Interviewer: What surface does this nanobody cover on its target, a bacterial YcfA-like protein?

Target: MWYYNFVTKRQKRLEKVRNNPKNVRFEELDQLLLEFGFKRRQPRSGSSHFIYIRGQLRLTIPMNRPHLREVYVKSVVKLLDEIENE

Starting nanobody: QVQLQESGGGLVMTGGSLRLSCAVSGRTFGLQDMAWFRQAPGKEREFVSGMLLVVETAYSADSVKDRFTISRDKTKNTVYLQMNSLKPEDTAVYYCAAALTWNLDDDIKPEDFDYWGQGTQVTVSS

Co-folded model of the target and the binder:
Amino acid sequence: MWYYNFVTKRQKRLEKVRNNPKNVRFEELDQLLLEFGFKRRQPRSGSSHFIYIRGQLRLTIPMNRPHLREVYVKSVVKLLDEIENE
Amino acid sequence: QVQLQESGGGLVMTGGSLRLSCAVSGRTFGLQDMAWFRQAPGKEREFVSGMLLVVETAYSADSVKDRFTISRDKTKNTVYLQMNSLKPEDTAVYYCAAALTWNLDDDIKPEDFDYWGQGTQVTVSS
């Protein structure tokens, strides 16, 4: 049984975010979204937000904020759980 | 392309309840977020309550979180705002708004929303 389903880099990052949603840094969420297949776009000049796109899903994250609201982080975790169960 | 139409506003006594409705029509594909805002005379439009549509997660301003509840009926493409224990300071025009992008920001601003309804007046009298 060599399926490494319980301990993956992506899964470890997801669990870290799930377990501490109040202190999620931009870099952690950015890396997690990229690992789940989102494509990052920086808008044209004047924007302080990155855009993340995966199929029909579209979300933005401000680059200059230290952390995100807990409810948003929990909602992203819920979304990523749905992606894993596809 | 997306049309939002609010209803359910009116005059109500302090302590009363109202339920606002926002009917969504047109090309609704890709909507990520819906919210209620309100604007009292002489004030800026302020966030009230919203829902992240994909995961159906509700979020509300602290000032109303224990009195107002946002909900959704997917079969009718309608979002509701149940307003209980109404106070005179809740008097405002209430707007429904929708967004194509899920904005992960601590500040929920009108600029984050792409489509707006015409508004419905809520008046809470003493």

Designer: It covers an exposed strand, a neighbouring helix and nearby loops. Numbering runs sequentially along each chain, without an antibody scheme. The binder's CDR3 pairs its backbone with target R58 and T60 through W102 and L104, while CDR2 meets the helix at target K78 and L79. All structures and outcomes here are computed, with no experiment behind them.

Interviewer: The starting design is our template. What do L100Y and D106E do in CDR3?

Designer: The modelled interface is about level, so neither is kept. E106 still lies against target R69 and adds a salt bridge to R65, with no evident benefit. Position 100 only grazes target R58 either way.

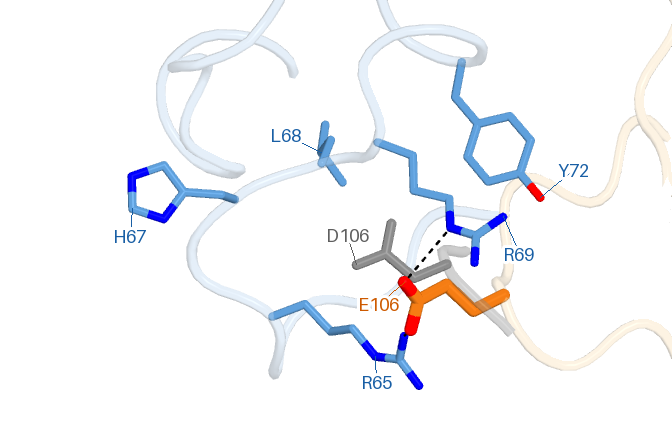
D106E near target R65 and R69, with the old side chain gray, the new one orange and target residues blue. In every panel, a dashed line is a polar contact in that particular model; only those that persist from model to model count as bonds in the text.

Interviewer: What about N103R with L104Y, in the same loop?

Designer: That is inferior by the score, and is dropped. The template's N103 hydrogen-bonds to target T60, and L104 rests against target I61 and Y72. The variant has no reliable placement, so its contacts cannot explain the loss.

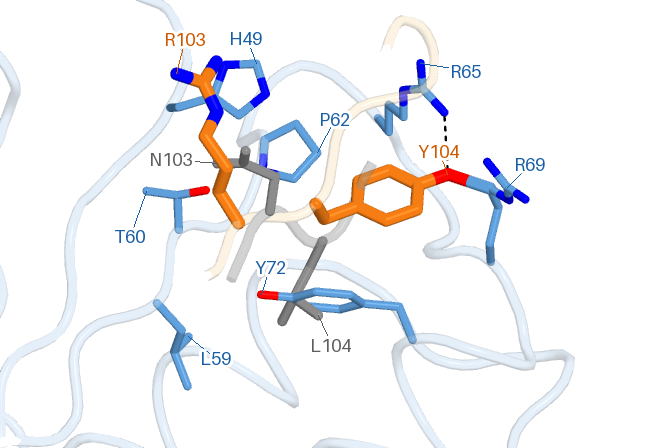
L104Y and N103R near target T60, P62 and Y72.

Interviewer: And V54R in CDR2, with D106F?

Designer: The design is more likely to bind, by the model, and becomes the template. V54 touched target L57; the longer, positive R54 lies against target L79 and forms salt bridges with E82 and E86, a plausible source of the gain. F106 contacts target R65 and R69, though its share is unknown. Binder T57 gains a hydrogen bond to target S75, while binder D107 loses its bridge to R65.

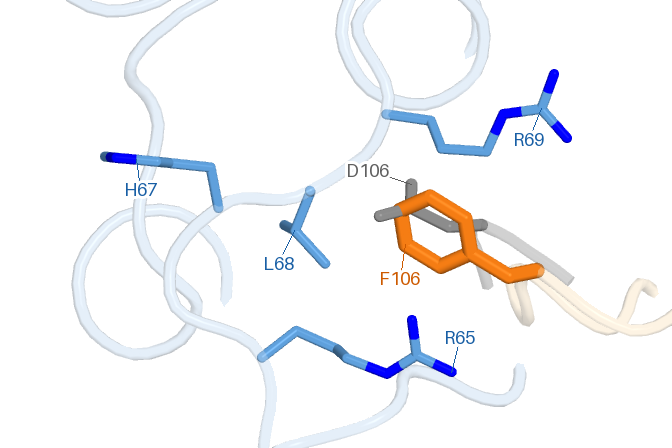
D106F beside target R65, H67, L68 and R69.

Interviewer: How do L52Q and T57I fare in CDR2?

Designer: They tie by the score, and the template stays. Q52 loses leucine's faint contact with target S75. I57, lacking a hydroxyl, trades the S75 hydrogen bond for packing against S75 and K78. New hydrogen bonds from binder Q32 and T101 to target R58 may compensate.

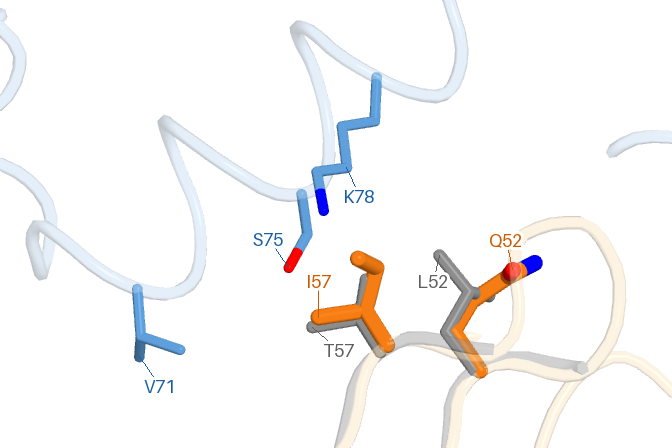
T57I and L52Q near target V71, S75 and K78.

Interviewer: What follows from L100S and L104H?

Designer: The modelled interface deteriorates, so both are discarded. S100 remains peripheral. H104 keeps target Y72 but loses I61 and the backbone pairing with T60, suggesting that a polar ring suits this hydrophobic spot poorly.

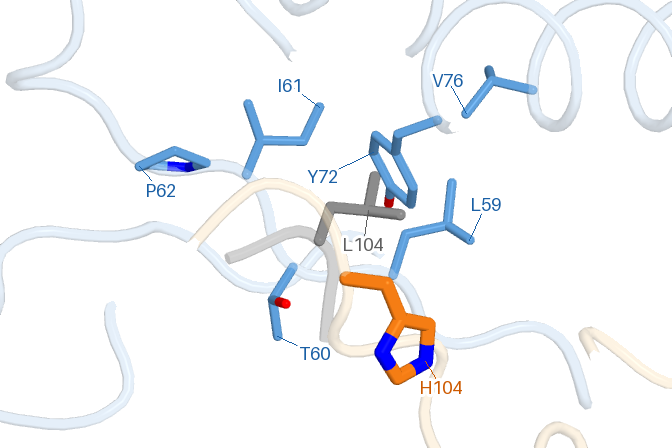
L104H among target T60, I61 and Y72.

Interviewer: Suppose we make L104I and D105N.

Designer: The variant is less likely to bind, by the model, and is set aside. I104 keeps leucine's contacts and adds target L59 and V76, so extra contacts guarantee nothing. N105 retains its backbone hydrogen bond to target Y72 but loses aspartate's bond to H49. Either change could be responsible.

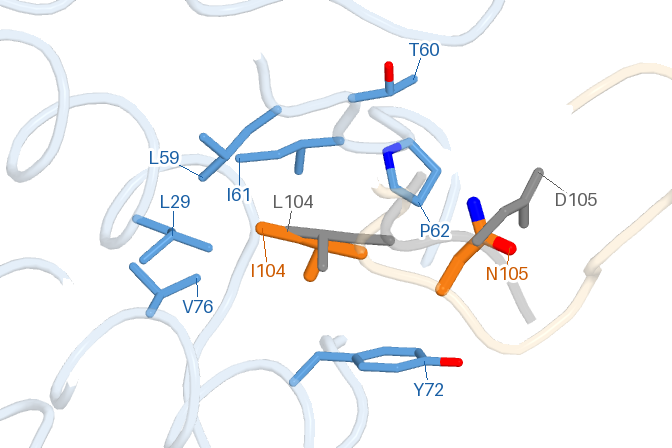
L104I and D105N near target L59, I61, Y72 and V76.

Interviewer: What happens with T57R, L104R and F106W?

Designer: They are far inferior by the score, and none is kept. No dependable pose emerges. The changes replace the hydroxyl bonding to target S75, put charge where leucine met target I61, and enlarge the ring beside R65 and R69. Burying a charge could be costly, but that is inference.

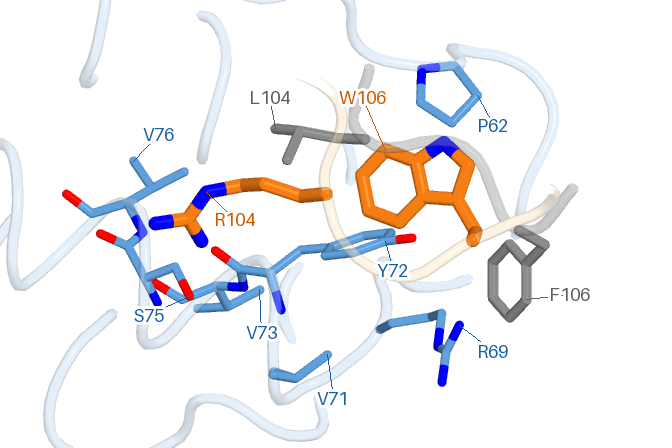
L104R and F106W, laid onto the template's pose, near target R69, Y72 and V76.

Interviewer: And T101S, W102Q and L104W, all in CDR3?

Designer: The modelled interface deteriorates sharply, leaving the template in place. T101 lay along target R58 and L59, and W102 covered target L59, S75 and V76. Losing that large ring while adding bulk at 104 may disrupt the pairing, though the variant's position is too uncertain to tell.

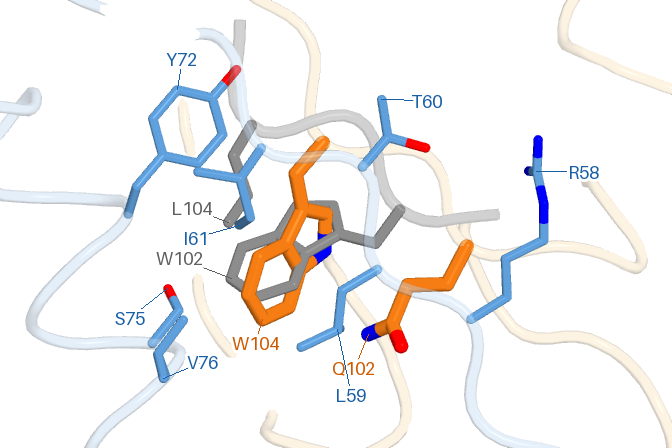
L104W and W102Q near target R58, L59, T60 and S75.

Interviewer: How about G30S in CDR1, with L104G and D105P?

Designer: That design is much less likely to bind, by the model, and is dropped. G30 only brushed target Q56. Glycine removes the side chain that met target I61 and Y72, and proline restricts the backbone and cannot bond to target H49. Without a trustworthy pose, these remain possible causes.

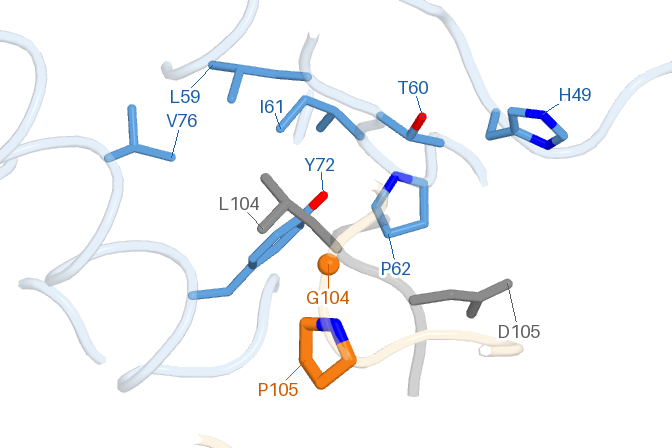
L104G and D105P near target H49, I61 and Y72.

Interviewer: What does T57E with L104I give?

Designer: It is inferior by the score and is not adopted. Binder E57 swaps the hydrogen bond to target S75 for a salt bridge with K78, while binder V55 loses its backbone bond to that lysine. I104 keeps its pairing with target T60 but trades I61 for L59. Both isoleucine variants lose, perhaps because its branching fits poorly, though neither isolates it.

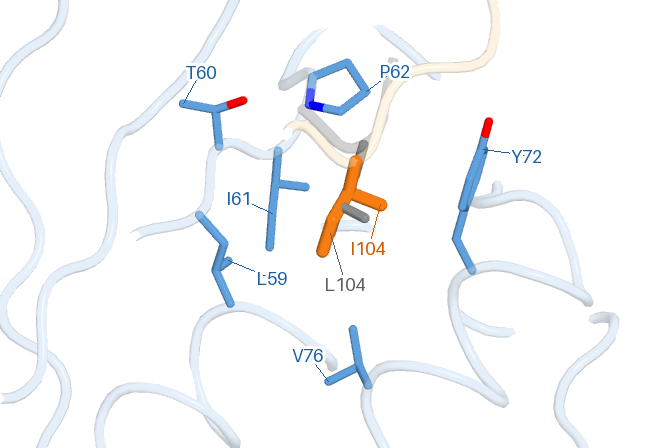
L104I among target L59, I61 and Y72.

Interviewer: What about L100Y together with D105Y?

Designer: The modelled interface improves, and this becomes the template. Y105 preserves the hydrogen bonds to target H49 and Y72 and adds packing against H49, T60 and P62. Binder N103 regains its bond to T60. Since Y100 still only skims target R58, the ring at 105 is the likelier contributor.

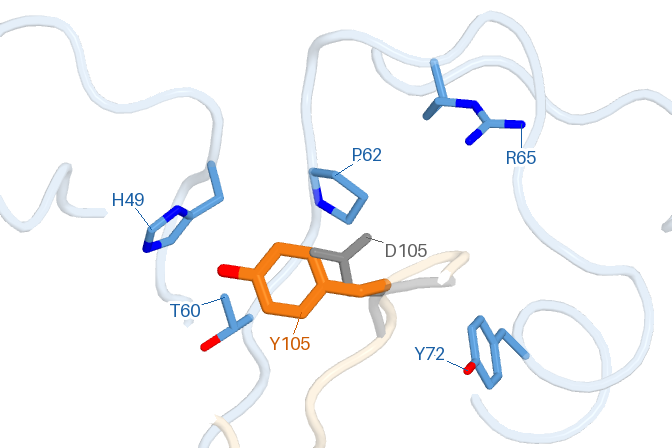
D105Y beside target H49, T60, P62 and Y72.

Interviewer: And R54V with V55I in CDR2?

Designer: The pair is far inferior by the score, so neither stays. Valine cannot bridge to target E82 and E86, and isoleucine adds bulk where V55 met target S75, K78 and L79. No convincing pose results. The starting design docked with V54, so the lost bridges are probably not the whole story.

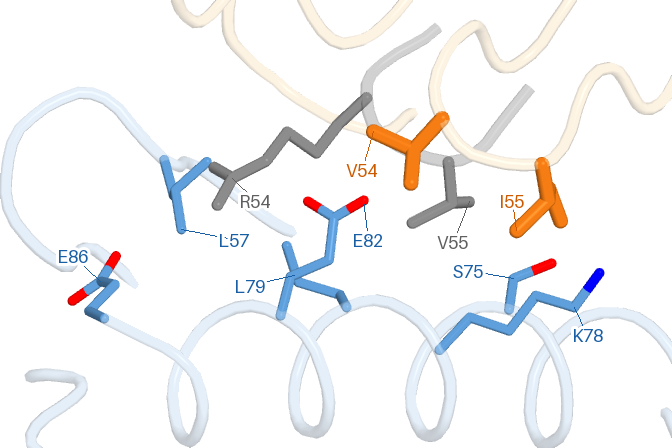
V55I and R54V near target K78, L79, E82 and E86.

Interviewer: What does the round with L52F and T101K show?

Designer: This design is much more likely to bind, by the model, and takes over as template. Leucine hardly reached target S75, whereas F52 lies against both Y72 and S75, plausibly filling space beside the helix. K101 touches target R58 as threonine did, so contacts reveal little about its role. Binder R54 loses target L57, and N103 loses its T60 bond.

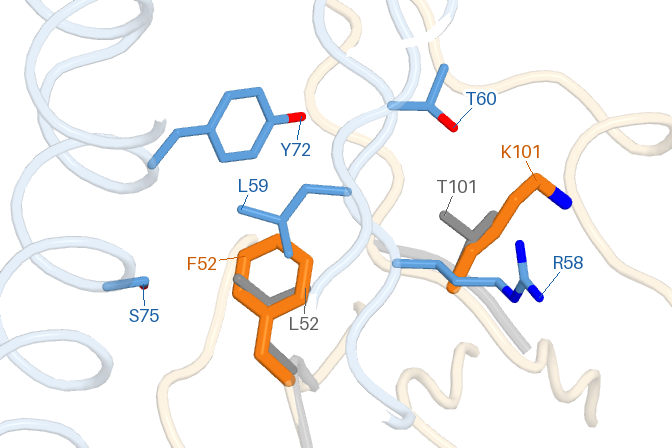
T101K and L52F near target R58, Y72 and S75.

Interviewer: How do D33T in CDR1, N103S and L104F fare?

Designer: They are superior by the score, and all enter the template. F104 keeps the T60 backbone pairing and the contacts with target I61 and Y72, and also reaches target L29, L59 and V76, although binder W102 loses V76. Position 33 has no stable contact and 103 only faint ones, before and after. A flat, nonpolar ring filling the hydrophobic patch is therefore the likeliest explanation.

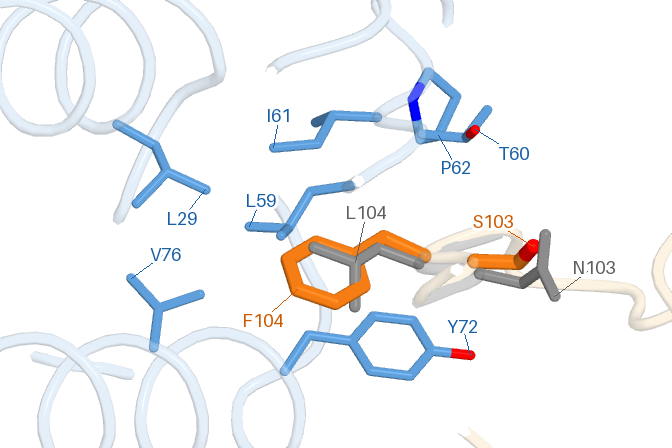
L104F and N103S near target L29, L59, I61, Y72 and V76.

Interviewer: What about Y100E and F106D?

Designer: The modelled interface is essentially unchanged, and the template stands. Position 100 remains at the fringe of target Q56 and R58. D106 still contacts target R65 and R69 and adds a salt bridge to R65, suggesting that an acid can substitute for the ring.

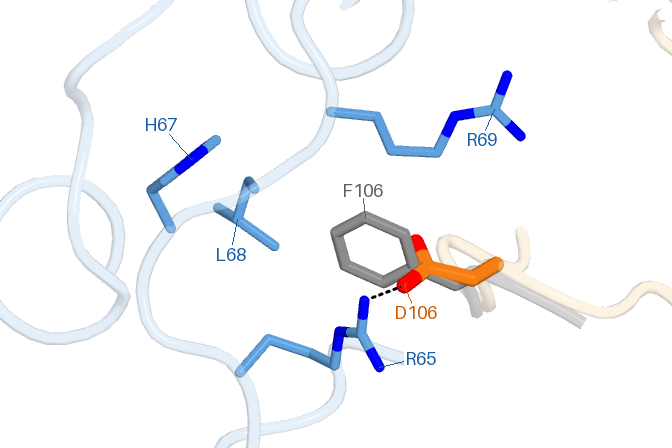
F106D beside target R65 and R69.

Interviewer: And S103T with F106W?

Designer: The variant is far less likely to bind, by the model, and is discarded. It has no settled pose. Threonine adds a branch where serine grazed target T60 and Y72, and tryptophan enlarges the ring against R65 and R69. Crowding is possible, but neither change is isolated.

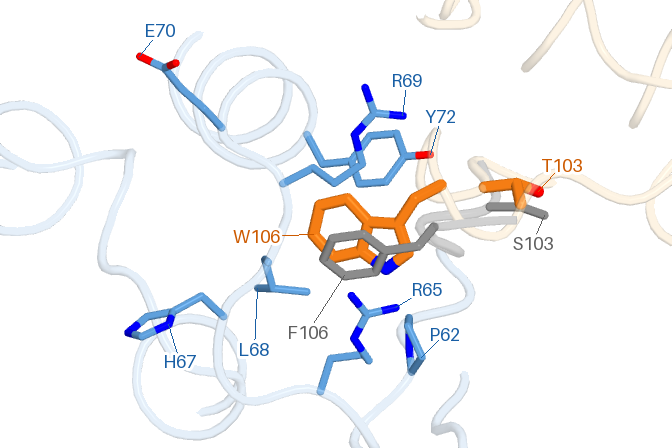
F106W and S103T, laid onto the template's pose, near target R65, R69 and Y72.

Interviewer: Which design comes out best?

Designer: The template from round fourteen, carrying D33T, L52F, V54R, L100Y, T101K, N103S, L104F, D105Y and D106F. It is far superior to the start by the score, with a confidently predicted interface.

Final nanobody: QVQLQESGGGLVMTGGSLRLSCAVSGRTFGLQTMAWFRQAPGKEREFVSGMFLRVETAYSADSVKDRFTISRDKTKNTVYLQMNSLKPEDTAVYYCAAAYKWSFYFDIKPEDFDYWGQGTQVTVSS

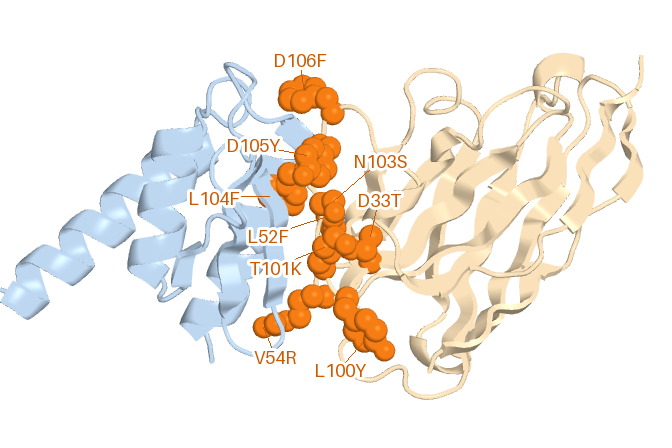
The final complex, target pale blue and binder pale orange, with side chains that differ from the start as orange spheres.

Interviewer: So what does this target want from a binder?

Designer: The predictions favor CDR3 backbone pairing with target R58 and T60, with W102 over target L59 and F104 in the hydrophobic patch around I61 and Y72. They also favor Y105 beside target H49 and P62, F52 against the helix, V55 and T57 bonding to target K78 and S75, and a positive R54 facing target E82 and E86. Binder position 100 seems permissive, and 106 accepts phenylalanine or an acid.

Judging from combined changes, they disfavor tryptophan at 106, replacing W102 with glutamine, and polar, charged, tiny, beta-branched or oversized residues at 104. An added salt bridge does not by itself promise stronger predicted binding.